The target was a DUF1806 family protein from Alicyclobacillus: MGPIQRVLADEKLQSFVGQEVYLHLETTNGAYAGNNPSGGMAVCAYIRNVKVKFSRASITGLGPYRAGMKMDGGWIYAEGLTDWEETPDGKLLFAGYDNEGRLAVSLEISKTPFRV

The starting binder was a 125-residue nanobody: QVQLVESGGGLVQTGGSLRLSCAASGRTFDIRVVGWFRQAPGKEREFVSSIYRHTGRAFYANSVKGRFTISRDNAKNTVYLQMNSLKAEDTAVYYCAASEFLTRRPYDEDMYGYWGQGTQVTVSS

A model of the two together, with the target as the first chain:
């Protein structure tokens, strides 16, 4: 995993447009992102292994980046993205790290279901 | 698919040490987080420790901080749990678990889709 290369990441994300894919998305309330693992009160939203179909998708910004994915009737956005990786089988991972290296946002997209 | 196999459990005296191993096989490039959980007889399964595979950042339950150390060897697809200063309260079946999701909640067992069979750790006085 390394720093987002916007143009390449944009192309890779766009390759999922027009087909059914699976999405993981986790967000945090930044003030709570560094909470200890013993169950601190982090306010988070999760989307886990949801099947979606995008009509448009893009990576925008100058760093940190935003992923935007248009569905029929709505959008999914992930802000604050700093790092990314593609697996050998074509899954995409985007991650956002804060100034202290804490994970603040995670977005994963796959053509096949994730194990949940 | 991913398979996880724990090893290194056994009987040890209070104050002793054990090193658990979790070997992963299959589509191991999908693994983002590896965690250790434990379940003592009559109790609910609880979080012990976890590690982000790519950064090596580690997380610990308060009950094991300073005594247990998690580490990884990505070349061998193996995660280790070094358990020092063992107490009777550490007696449990220890499970290795893996997640395909890079999560801020590595202590939450619901984030883990793959589970090993468990290895028994018994700490006697």
């Amino acid at each position: 995993m390394g720093p987002i290369q916007r143009v390449l990441a944009d192309e890779k994300l766009q390759s999922f447009v027009g087909q059914e894919v699976y999405l993981h998305l986790e967000t945090t309330n930044g003030a709570y992102a560094g909470n200890n693992p013993s169950g601190g009160m982090a306010v988070c939203a999760y989307i886990r292994n949801v099947k979606v179909k995008f009509s448009r998708a893009s990576i925008t910004g100058l760093g940190p980046y935003r992923a935007g994915m248009k569905m029929d009737g709505g959008w999914i956005y992930a802000e604050g993205l700093t790092d990314w990786e593609e697996t050998p089988d074509g899954k995409l991972l985007f991650a956002g790290y804060d100034n202290e290296g804490r994970l603040a946002v995670s977005l994963e997209i796959s053509k096949t279901p994730f194990r949940v | 698919q991913v398979q996880l196999v724990e090893s290194g459990g056994g009987l040890v005296q209070t104050g002793g040490s054990l090193r658990l191993s979790c070997a992963a096989s299959g589509r191991t490039f999908d693994i983002r987080v590896v965690g250790w959980f434990r379940q003592a007889p009559g109790k609910e399964r609880e979080f012990v420790s976890s590690i982000y595979r790519h950064t090596g950042r580690a997380f610990y339950a308060n009950s094991v901080k300073g005594r247990f150390t998690i580490s990884r060897d990505n070349a061998k697809n193996t995660v280790y749990l070094q358990m020092n200063s063992l107490k009777a309260e550490d007696t449990a079946v220890y499970y290795c678990a893996a997640s395909e999701f890079l999560t801020r909640r590595p202590y939450d067992e619901d984030m883990y889709g793959y589970w090993g069979q468990g290895t028994q750790v018994t700490v006697s006085s």

The site lay mainly on the target's strands and neighbouring loops, where hydrophobic L93 and L103 sat among charged residues such as E26, R48, E85 and R115. The nanobody reached it chiefly through CDR3, with support from CDR1 and CDR2. All structures and binding changes reported here were computed, not measured.

Numbering is sequential along each chain, and residues belong to the binder unless assigned to the target. Each mutant was compared with its parent, the best design up to that point.

## Mutant 1

Following F29D, D30L, T55L and G113F, predicted affinity fell sharply relative to the parent. In CDR1, F29 had rested on target T87, P88 and D89, while D30 had formed a salt bridge with target K91. Placing a carboxylate near target D89 and removing that bridge were plausible costs, but the mutant could not be positioned reliably.

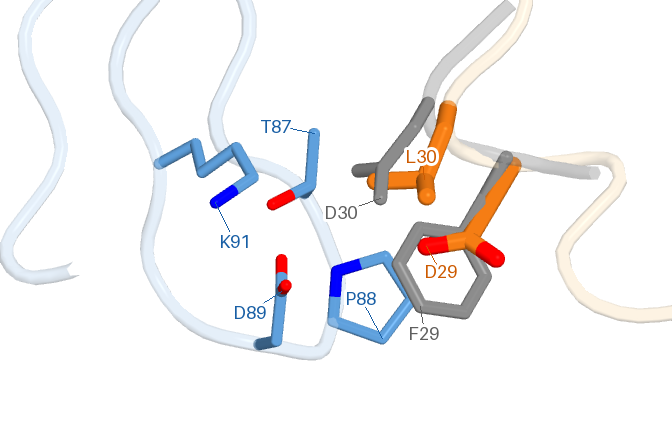
F29D and D30L near target T87, P88, D89 and K91, with old side chains in gray, new ones in orange and target residues in blue. Dashes in these pictures mark polar contacts in a single prediction; a bond that most other predictions lack is treated as absent in the text.

## Mutant 2

Binding was evaluated for R104I with G113D, both in CDR3, which hurt it in the model. I104 kept the backbone hydrogen bond to target E26 and packed more broadly, but lacked the arginine's hydrogen bond to the backbone of target L103. D113 gained a salt bridge with target R48. Elsewhere, L102 lost its backbone hydrogen bond to target E108, which may have offset these gains.

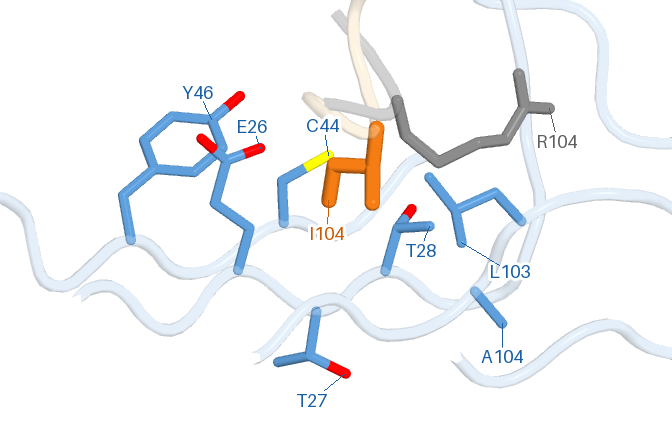
R104I among target E26, T27, T28, C44, Y46 and L103.

## Mutant 3

The R32Y and T103R changes were predicted to hurt binding severely. R32 in CDR1 had paired with target E85, and T103 in CDR3 had hydrogen-bonded to target E26. The bulkier replacements may have fitted poorly, although the modelled complex was too uncertain to tell.

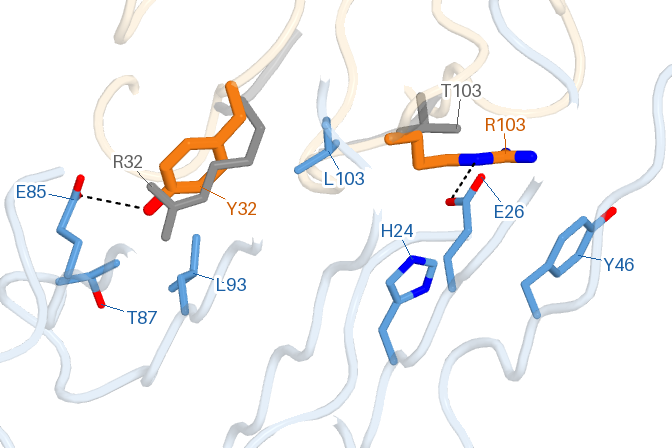
R32Y and T103R near target E26, E85 and L93.

## Mutant 4

In the H54Y/Y114E mutant, predicted recognition of the target was poorer than in the parent. In CDR2, tyrosine exchanged the histidine's hydrogen bond to target Y97 for one to the backbone of target M1. At the end of CDR3, E114 still lay against target R115 and added a salt bridge. These contacts offered no clear explanation.

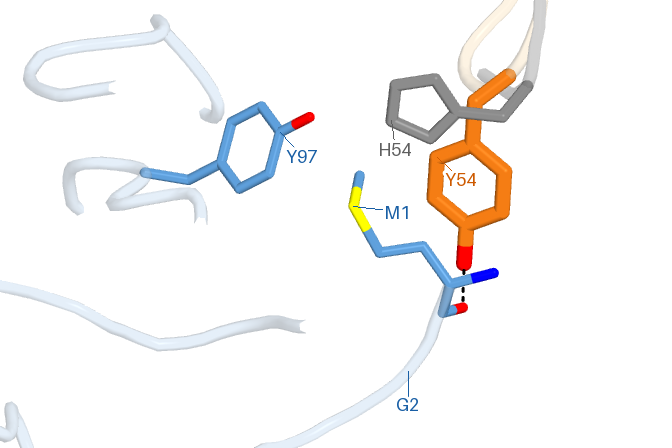
H54Y beside target M1, G2 and Y97.

## Mutant 5

With F101I and L102I in CDR3, computed affinity dropped steeply, and no dependable binding mode emerged. F101 had lain against target H24. L102 had packed on target L93 and L103 while its backbone hydrogen-bonded to target S106 and E108. Isoleucine branches next to the backbone and may have disturbed this close fit.

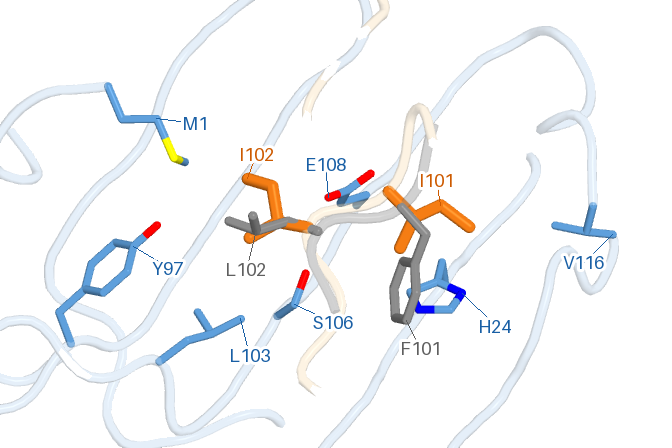
F101I and L102I near target H24, L103, S106 and E108.

## Mutant 6

The combination of R32K, T103V, R105M and D110R greatly weakened modelled binding, leaving the binder's placement unresolved. Valine and methionine could not reproduce the side-chain hydrogen bonds of T103 to target E26 and R105 to target Y46. D110R also put a positive charge beside target R48. No single substitution could be blamed.

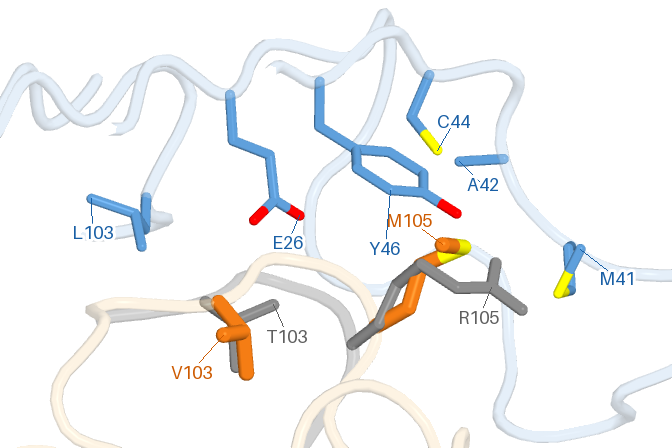
T103V and R105M near target E26, C44 and Y46.

## Mutant 7

The T55A and F101I changes hurt predicted binding. Alanine gave up a marginal CDR2 contact with target Y97, while I101 stayed on target H24 and reached target F114, so the contacts did not explain the decline. The milder result suggested that L102I had contributed to the steep loss in mutant 5.

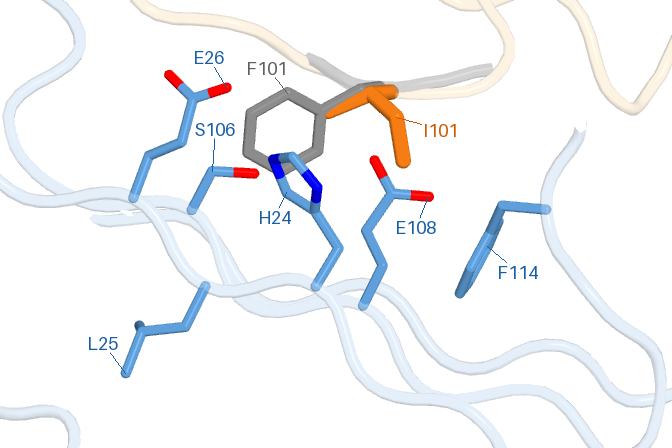
F101I near target H24, E108 and F114.

## Mutant 8

In the R32N/Y114E mutant, computed recognition roughly equalled that of the parent, which was retained. N32 lost the salt bridge to target E85, but H54 switched its hydrogen bond from target Y97 to that glutamate, and E114 again paired with target R115. These exchanges may have balanced, suggesting that the R32 bridge was replaceable.

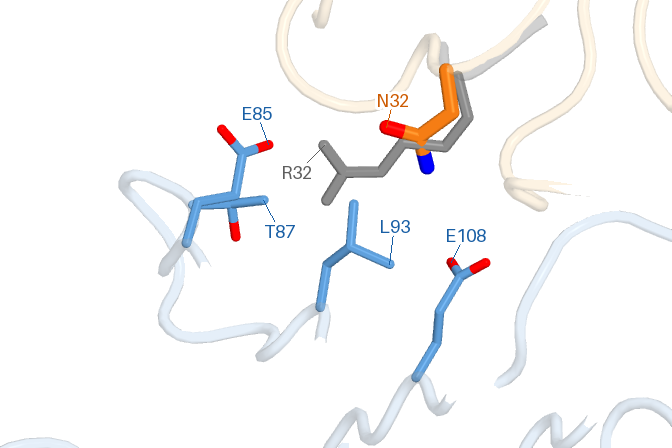
R32N near target E85, T87, L93 and E108.

## Mutant 9

After L102I and R105L, predicted affinity decreased. Leucine could not supply the hydrogen bond that R105 had made to target Y46, and position 102 again branched beside its hydrogen-bonded backbone. As in mutant 5, no trustworthy complex was obtained, which cast further suspicion on L102I without isolating it.

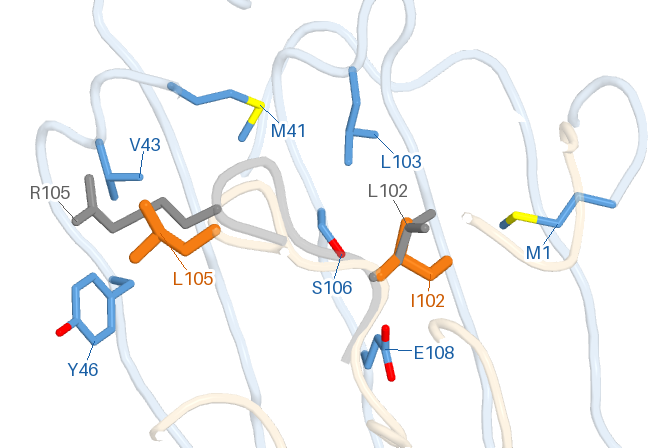
L102I and R105L near target Y46, L103, S106 and E108.

## Mutant 10

Binding was modelled for F29W, L102F, D110T and Y114V, which together hurt it badly. Larger rings replaced residues that had packed on target P88 and L93, respectively, and the aromatic cover on target R115 was removed. Crowding at position 102 was possible, but the structure was too doubtful to confirm it.

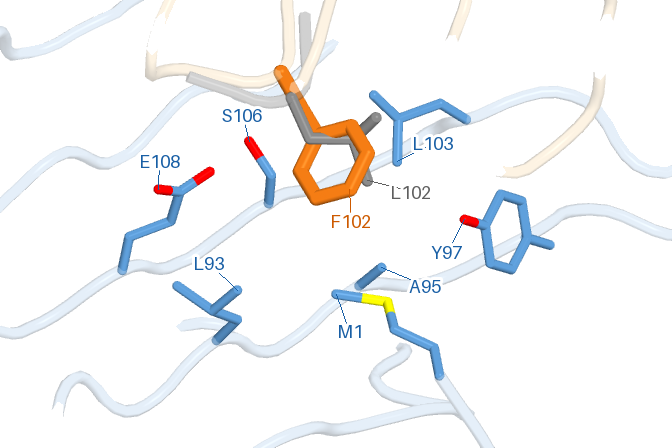
L102F near target L93, A95, Y97 and L103.

## Mutant 11

The R104M and D108R changes in CDR3 helped predicted binding, and this mutant became the parent. M104 retained the backbone hydrogen bond to target E26 and extended its packing from target T28 and L103 to target E26, T27, A104 and V105. A flexible, uncharged chain plausibly suited this largely nonpolar patch. R108 only grazed target Y46, where aspartate had made no lasting contact, but its contribution could not be separated.

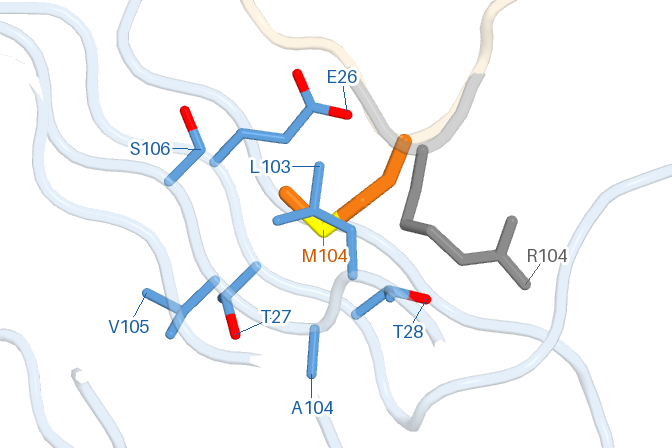
R104M against target E26, T27, T28, L103, A104 and V105.

## Mutant 12

With R32Q, H54S, M104I and the reversion R108D, predicted recognition was poorer than in the new parent. Q32 lost salt bridges to target E85 and E108, and S54 lost the hydrogen bond to target Y97. I104 no longer packed on target A104 or V105, and D108 made no steady contact. Any of these losses may have contributed.

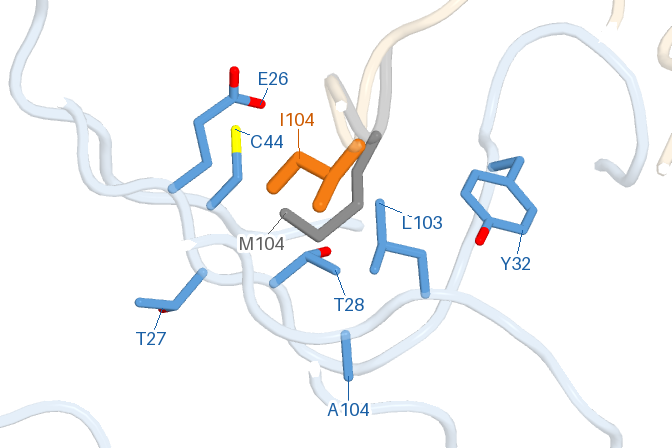
M104I near target E26, T27, T28, L103 and A104.

## Mutant 13

Following E100V and T103V in CDR3, computed affinity decreased greatly. E100 had packed on target F114 and R115 and hydrogen-bonded to the latter's backbone, while T103 had bonded to target E26. Both valines merely brushed the target. Because valine resembles threonine in shape but lacks its hydroxyl, the result suggested that polar groups mattered here, at one position or both.

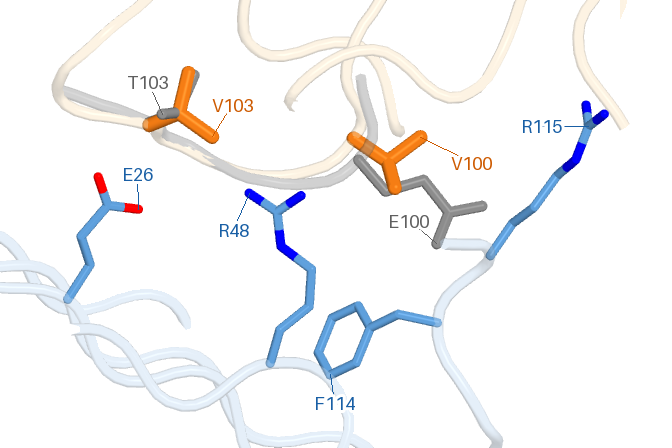
E100V and T103V near target E26, R48, F114 and R115.

## Mutant 14

Binding was evaluated for R27Y, Y107H, G113S and Y114F, which were predicted to hurt it. In CDR1, Y27 reduced a salt bridge with target D89 to a hydrogen bond. In CDR3, H107 shifted from target Y32 to target A33, S113 added packing on target R115 and V116, and F114 stayed on target R115. The lost charge pair was one possible cause.

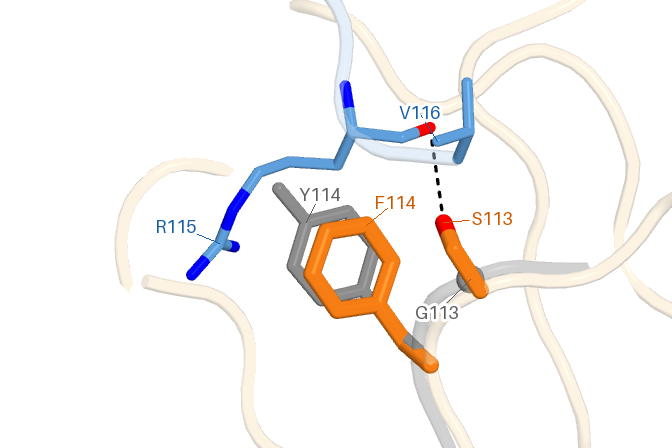
G113S and Y114F beside target R115 and V116.

## Mutant 15

The F101M and P106Y changes in CDR3 improved modelled binding, and both were carried forward. M101 occupied the same surface as phenylalanine, formed by target H24, F114 and V116. Y106 packed on target Y32 and A33, where proline had made no persistent contact, and the backbone of R105 gained a hydrogen bond to target E26. The enlarged interface may have accounted for the gain, though neither substitution was tested alone.

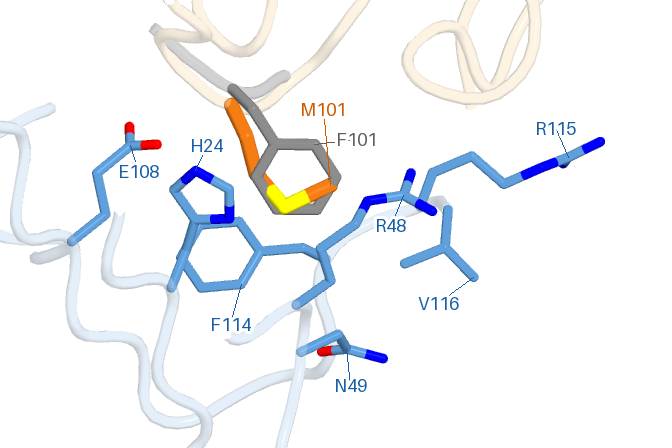
F101M near target H24, F114 and V116.

## Mutant 16

In the M101H/Y114E mutant, computed recognition was weaker than in the parent. H101 hydrogen-bonded to target H24 and E108 but left target V116, and E114 traded packing on target R115 for a salt bridge. L102 also slipped off target L93. The new polar contacts apparently did not repay the lost packing.

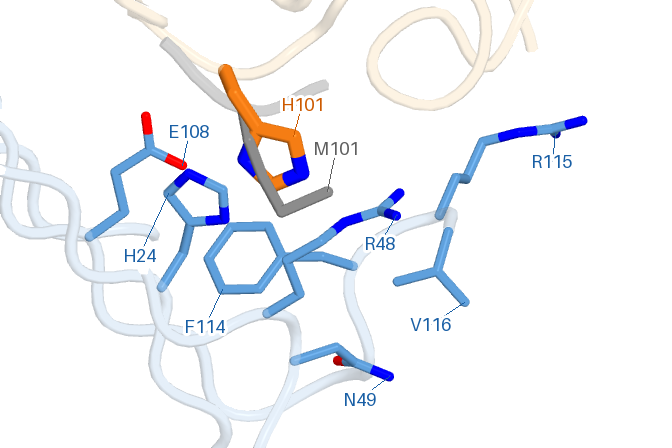
M101H near target H24, E108, F114 and V116.

## Mutant 17

With M104I, R105G, D110S and Y114W, predicted affinity increased, and this mutant replaced the parent. I104 kept the backbone bond to target E26 and reached target V43, whereas G105 gave up the arginine's hydrogen bonds and packing. S110 preserved the backbone bond to target R48, and W114 lay on target R115. Framework residues F47 and N62 newly engaged target P37, although D30 and R32 each lost a salt bridge.

Glycine may have let the loop settle differently. Since I104 had also appeared in two mutants with weaker predicted binding, its value probably depended on the accompanying substitutions.

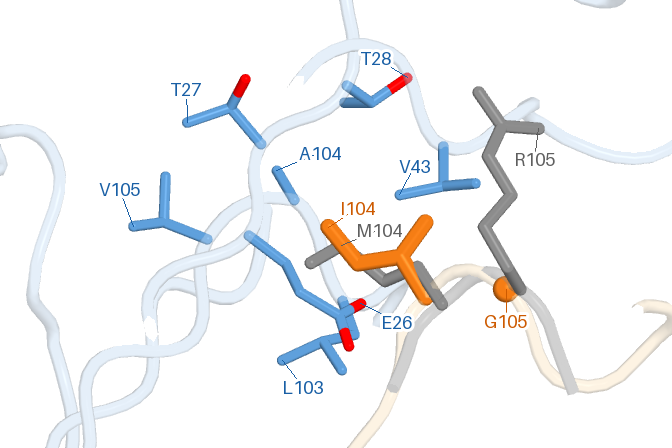
M104I and R105G near target E26, T27, T28, V43 and L103.

## Mutant 18

Binding was computed for L102Q with M111V, both in CDR3, which hurt it greatly. Q102 kept its backbone hydrogen bonds and gained a bond to target Y97, but left target L93. V111 lost the methionine's packing on target V43, Y46 and R48, making only a backbone bond to the last. Reduced hydrophobic contact at both positions was the likely cost.

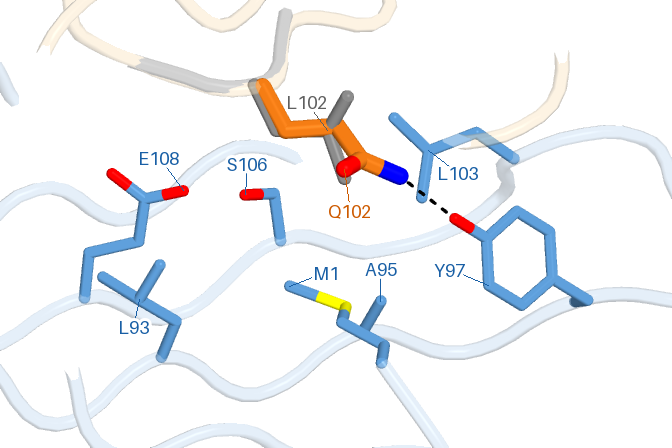
L102Q near target L93, Y97, L103, S106 and E108.

## Requirements of the site

Mutant 17 was the best design overall, with a confidently modelled interface and far stronger predicted binding than the starting nanobody. Relative to the start, it carried F101M, R104I, R105G, P106Y, D108R, D110S and Y114W.

Its sequence was: QVQLVESGGGLVQTGGSLRLSCAASGRTFDIRVVGWFRQAPGKEREFVSSIYRHTGRAFYANSVKGRFTISRDNAKNTVYLQMNSLKAEDTAVYYCAASEMLTIGYYRESMYGWWGQGTQVTVSS

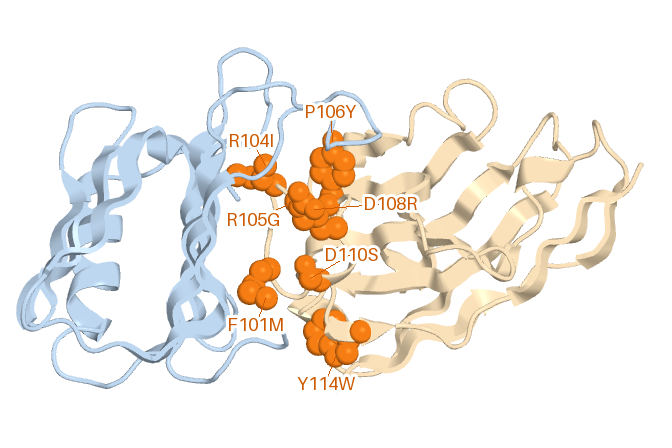
The final complex, with the target in pale blue, the binder in pale orange and side chains that differ from the start as orange spheres.

The predictions favored a CDR3 whose backbone hydrogen-bonded to target E26, S106 and E108, flanked by hydrophobic side chains. These were methionine at 101 against target H24, F114 and V116, leucine at 102 on target L93 and L103, methionine or a suitably accommodated isoleucine at 104 over target T27, T28 and L103, and methionine at 111 on target V43 and Y46.

Polar groups were favored at E100, which bonded to target K91 and R115, and at T103, which bonded to target E26. Around this core, the best design placed Y106 and Y107 on the target loop containing N36 and P37, glycine at 105, and an aromatic ring at 114 on target R115. R27 and R32 paired with target D89 and E85.

Although substitutions were always tested in combination, every mutant that replaced L102 or T103 lost predicted binding. The predictions therefore argued against altering either, against shortening M111, and against trading hydrophobic packing for additional hydrogen bonds or salt bridges.